# Mutating a minibinder against a Halovivax DUF7529 protein

The starting design was a 64-residue minibinder that sat on a DUF7529 family protein from Halovivax using one strand and one helix.

Target sequence: MTTDRGPDDEPSADGGPDDSSPWAELLADAESIADEYRADGWTVERLRTRDVAPWRTDEEPAGDDAAGGFLTLVGDESFDEIEARVAEGTFASAEVYRRRVGDAVLAIAVELDAPTETAVVVPLYYRPEEARAALDAAGAAGELQVRVRPEGRDDWLTFVHDDPELFEPDDPR

Starting binder: SRVEIYYRFDKDGELVFEVEFDEDFDEEELEYYLEELEERGLDEREQGIFEAFLRRIYERVRQQ

The binder's first strand paired with the edge of a target sheet, with backbone hydrogen bonds from its Tyr7 and Phe9 to target Arg98 and Val96. Its second helix laid Ile49 and Phe53 against target Ile33 and Tyr97, while Arg45, Arg56 and Arg60 formed salt bridges with target Asp40, Asp29 and Glu25.

All structures and binding effects here were computed, and none was measured in a laboratory. Each design was built on and compared with the best so far, called the reference.

## Design 1: Tyr7Phe/Glu44Ile/Phe50Tyr

Tyr7 lay against target Arg98 and hydrogen-bonded to Asp170. On the binder helix, Glu44 grazed target Glu36 and Phe50 rested on Tyr97. Predicted affinity after these mutations was sharply reduced. No reliable pose emerged, so the loss could not be traced to any contact or single mutation.

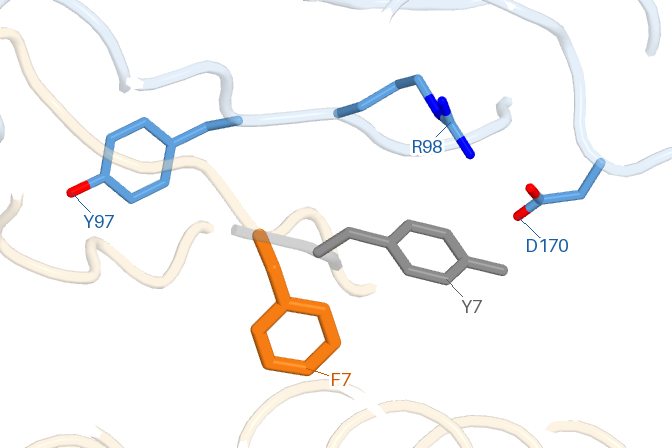
Tyr7Phe laid onto the earlier pose near target Tyr97, Arg98 and Asp170, with the old side chain gray, the new one orange and target residues blue. Each close-up shows one of several predicted models, with close polar atoms joined by dashes; the text follows the consensus of the predictions, so the two can differ.

## Design 2: Arg8Ala

Arg8, on the pairing strand, contacted target Tyr97 and formed a salt bridge with Glu95. With alanine there, modelled affinity was much higher, and this became the reference. Ala8 still touched Tyr97, and binder Phe9 gained packing against target Val96. A small side chain probably let the strand settle more snugly, outweighing the lost salt bridge.

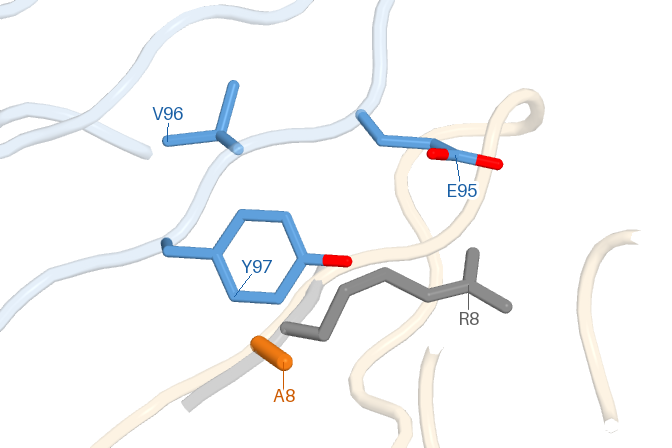
Arg8Ala with target Glu95, Val96 and Tyr97.

## Design 3: Lys11Asp

Lys11, in the loop after the strand, brushed target Ser93, Ala94, Glu95 and Leu112. Computed affinity decreased, and the mutation was dropped. Asp11 made the same faint contacts, so they offered little explanation. A short acidic side chain may sit awkwardly near Glu95.

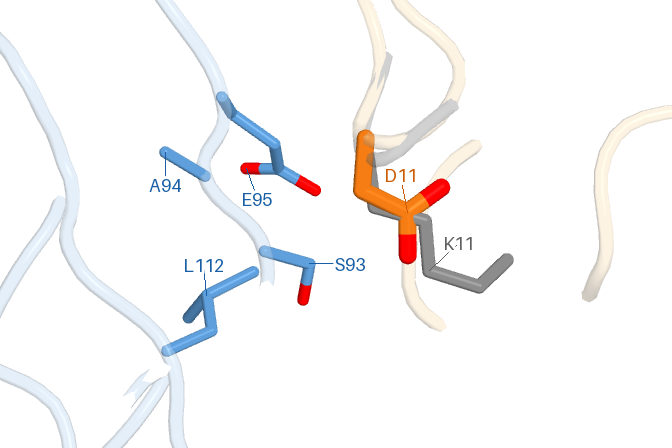
Lys11Asp with target Ser93, Ala94, Glu95 and Leu112.

## Design 4: Arg2Gln/Tyr7Phe/Lys11Phe

Arg2 had no lasting target contact, Tyr7 paired with and leaned on target Arg98, and Lys11 skimmed the region around Glu95. Predicted affinity went down steeply. Phe7 kept the Arg98 contacts and added target Asp171, Gln2 stayed clear, and Phe11 only grazed Ala94 and Glu95. These modest differences identified no culprit.

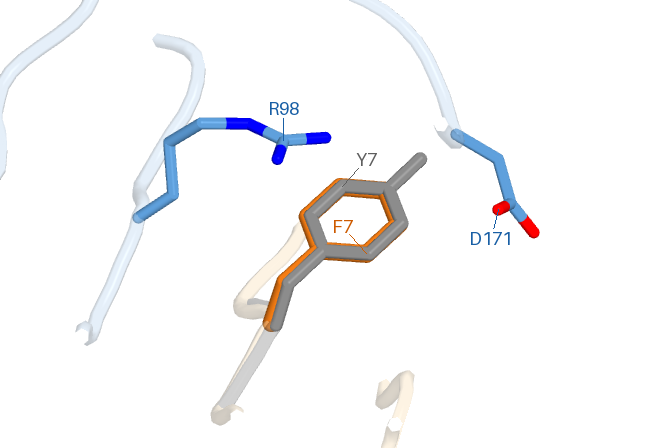
Tyr7Phe with target Arg98 and Asp171.

## Design 5: Phe9Leu

Phe9, on the strand, covered target Val96, Arg98 and Leu166. The predicted outcome was a large loss of affinity. Leu9 kept the backbone bond to Val96 but packed only against Leu166. The broad aromatic ring apparently spanned a patch that leucine could not fill.

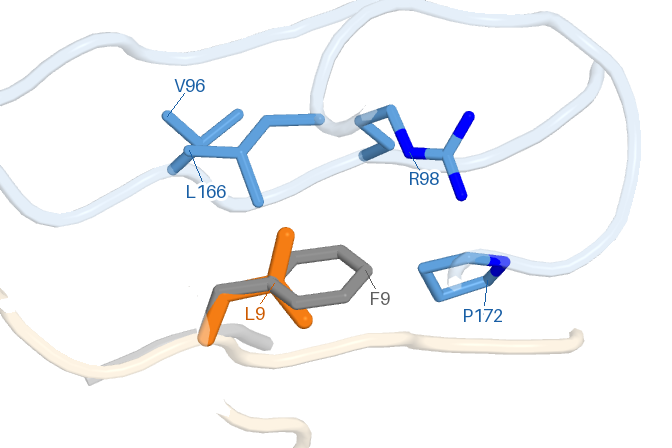
Phe9Leu with target Val96, Arg98, Leu166 and Pro172.

## Design 6: Tyr7Pro

Tyr7 held target Arg98 through both backbone and side chain. The model said proline greatly weakened the interface. The backbone bond vanished, the pose shifted, and binder Glu4 and Tyr6 lost their polar links to target Arg99. Proline has no amide hydrogen and fits strands poorly, which likely disrupted the pairing.

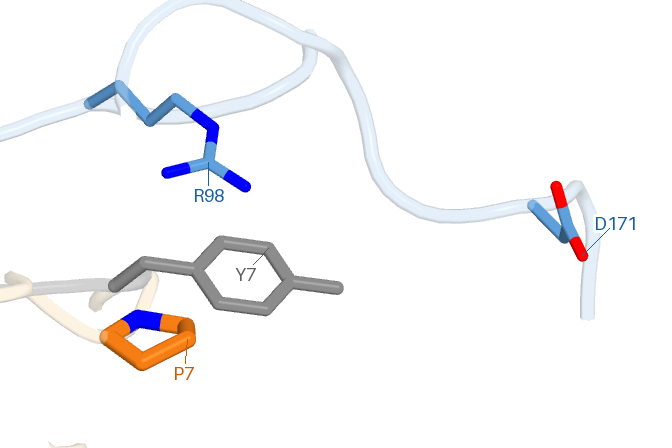
Tyr7Pro with target Arg98 and Asp171.

## Design 7: Gly13Lys

Gly13, in a binder loop, lightly touched target Leu166. Predicted affinity after the mutation was reduced. Lys13 found no stable partner, the binder shifted, and its Phe9 stopped packing against target Val96. The loop may need a backbone shape that glycine adopts more easily.

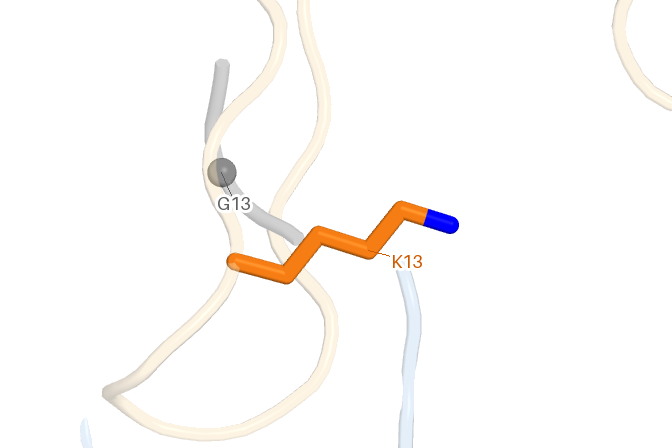
Gly13Lys with the old binder laid onto the new pose and no target residue near enough to draw.

## Design 8: Asp10Glu

Asp10, just past the strand, made glancing contact with target Ala94 and Glu95. Once glutamate was in place, modelled affinity was far lower. Glu10 bonded to the backbones of target Ala94 and Asp162 and touched His161 and Leu166, but the pose moved and binder Glu4 and Tyr6 lost their links to target Arg99. The new contacts seemingly came at the expense of the original strand alignment.

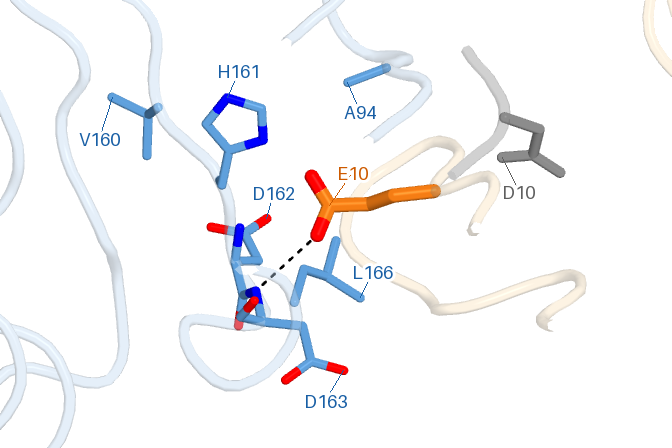
Asp10Glu with the old binder laid onto the new pose, near target Ala94, His161, Asp162 and Leu166.

## Design 9: Tyr7Phe

This mutation alone removed the hydroxyl from Tyr7, the strand partner of target Arg98. Computed affinity was essentially maintained, and the reference stayed. Phe7 preserved both pairing and packing, so the hydroxyl looked dispensable. Design 4's loss therefore probably involved its other mutations.

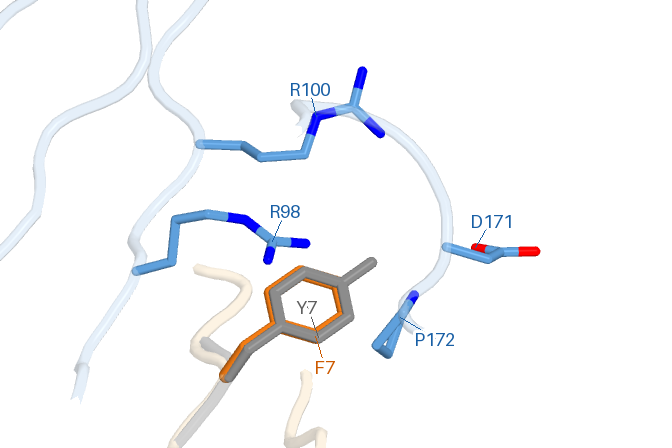
Tyr7Phe with target Arg98, Arg100, Asp171 and Pro172.

## Design 10: Ile5Gln/Leu15Phe/Ala52Pro

Ile5 on the strand skimmed target Arg98, Arg99 and Arg100, Leu15 in a loop grazed Arg173, and Ala52 on the helix rested against Glu36. Predicted affinity fell a long way. Gln5 and Pro52 kept similar contacts and Phe15 had none, while binder Arg56 lost its bond to the backbone of target Ala28. Proline distorting the helix was a plausible cause, though it was never tested alone.

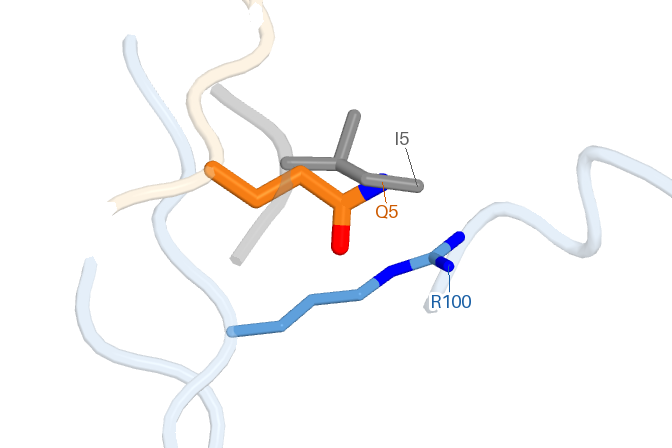
Ile5Gln with target Arg100.

## Design 11: Tyr7Glu

Tyr7 presented a neutral ring to target Arg98. The prediction for glutamate was a gain of affinity, making this the new reference. Glu7 retained pairing and packing and added salt bridges to target Arg98 and Arg100, and binder Glu18 also reached Arg100. With the backbone bond intact, an acid apparently suited this basic patch better than either aromatic ring.

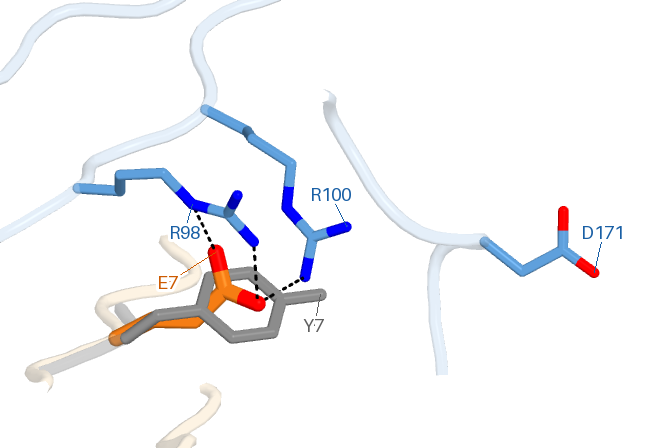
Tyr7Glu with target Arg98, Arg100 and Asp171.

## Design 12: Glu46Gln/Phe53Met/Ile57His

On the binder helix, Glu46 sat near the like-charged target Glu95, Phe53 covered Asp29, Ile33 and Tyr97, and Ile57 just reached Asp29. The model had this combination weakening the interface severely. Gln46 removed the charge conflict, but Met53 missed Ile33 and His57 had no persistent contact. Poorer helix packing may have contributed, though the mutations could not be separated here.

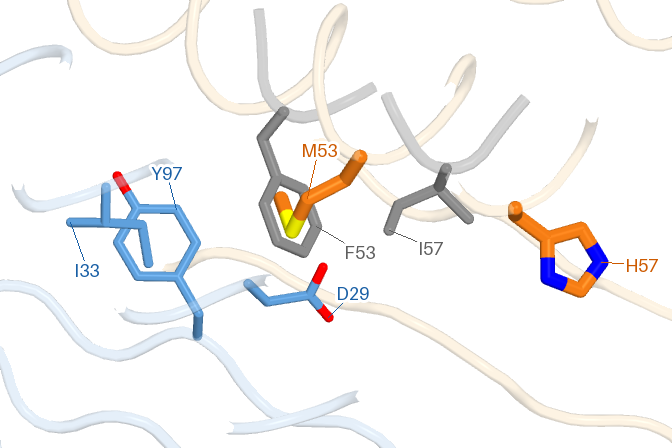
Phe53Met and Ile57His with target Asp29, Ile33 and Tyr97.

## Design 13: Ile57His

Here only Ile57, with its slight touch on target Asp29, was replaced. Predicted affinity was greatly reduced, so this mutation alone could have accounted for design 12. His57 made no lasting contact, and the binder helix lost packing against target Tyr37, Trp42 and Glu95 while gaining some on Ile33 and Glu36. Isoleucine may support the binder's own fold, but the contacts did not settle this.

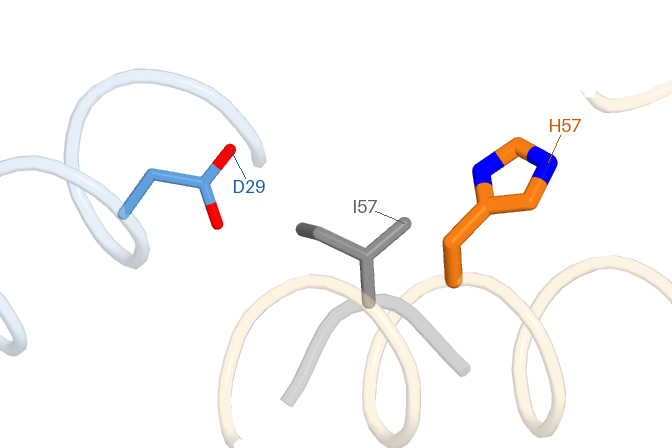
Ile57His with target Asp29.

## Design 14: Val3Asn

Val3, just before the strand, did not engage the target. With asparagine, expected affinity was about unchanged, and the mutation was not kept. Asn3 brushed target Arg100, Val101 and Gly102, while binder Glu7 lost its bridge to Arg100, suggesting that this bridge was not essential.

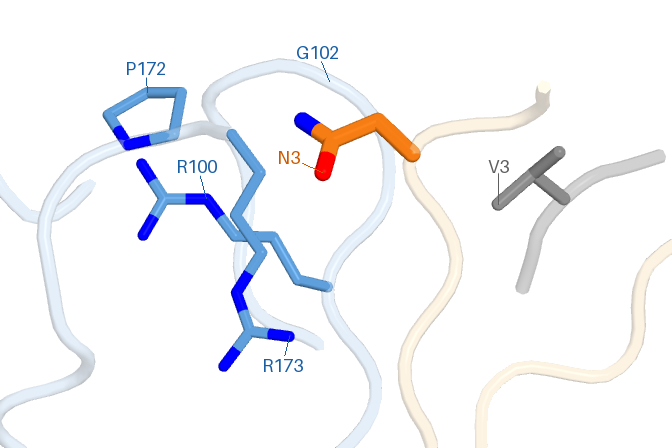
Val3Asn with the old binder laid onto the new pose, near target Arg100, Gly102, Pro172 and Arg173.

## Design 15: Lys11Glu

Lys11 still only skimmed target Ser93, Ala94, Glu95 and Leu112. Computed affinity held roughly level, leaving the reference in place. Glu11 hydrogen-bonded to Ser93 and packed against Leu112, but lay near the like-charged Glu95, and both binder bridges to target Arg100 disappeared. Glutamate's extra reach may have bought compensating contacts that aspartate lacked in design 3.

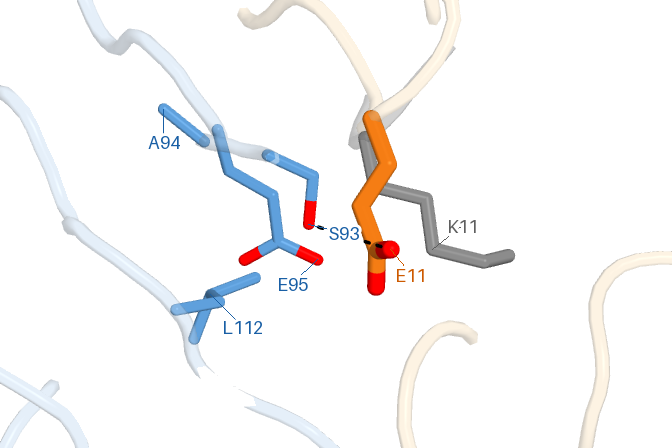
Lys11Glu with target Ser93, Ala94, Glu95 and Leu112.

## Design 16: Tyr6His/Glu46Gln/Gly48Arg

Tyr6 on the strand packed against and hydrogen-bonded to target Arg99. On the helix, Glu46 lay near target Glu95 and Gly48 had no regular partner. Predicted affinity went up, and all three mutations were kept. His6 retained only the packing, Gln46 had no steady contact, and Arg48 formed a salt bridge with target Glu36. Better charge matching along the helix was a reasonable explanation, but no mutation could be credited individually.

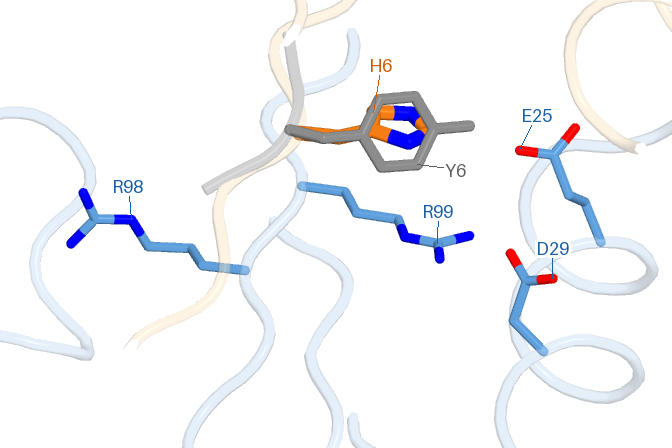
Tyr6His with target Glu25, Asp29, Arg98 and Arg99.

## What this target wants from a binder

Design 16 was the best overall, carrying Tyr6His/Tyr7Glu/Arg8Ala/Glu46Gln/Gly48Arg. Its interface was modelled with confidence, and its predicted binding was far better than the start's.

Final binder: SRVEIHEAFDKDGELVFEVEFDEDFDEEELEYYLEELEERGLDERQQRIFEAFLRRIYERVRQQ

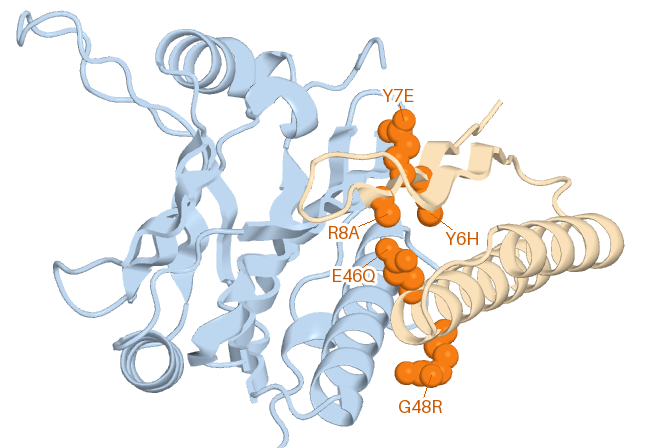
The final complex, with the target pale blue, the binder pale orange and the mutated side chains as orange spheres.

The predictions favored a strand whose positions 5, 7 and 9 paired with target Arg100, Arg98 and Val96. They preferred an acid at 7 beside the arginines, a small side chain at 8 against Tyr97, and phenylalanine at 9 reaching Leu166.

On the helix, the best model kept hydrophobic Ile49 and Phe53 against target Ile33, with arginines at 45, 48, 56 and 60 meeting target Asp40, Glu36, Asp29 and Glu25. None of these was tested alone, nor were His6 and Gln46.

The predictions disfavored proline in the pairing strand, leucine at 9 and aspartate at 11. They also favored keeping binder Asp10, Gly13 and Ile57, whose replacements were costly even though these residues hardly contacted the target.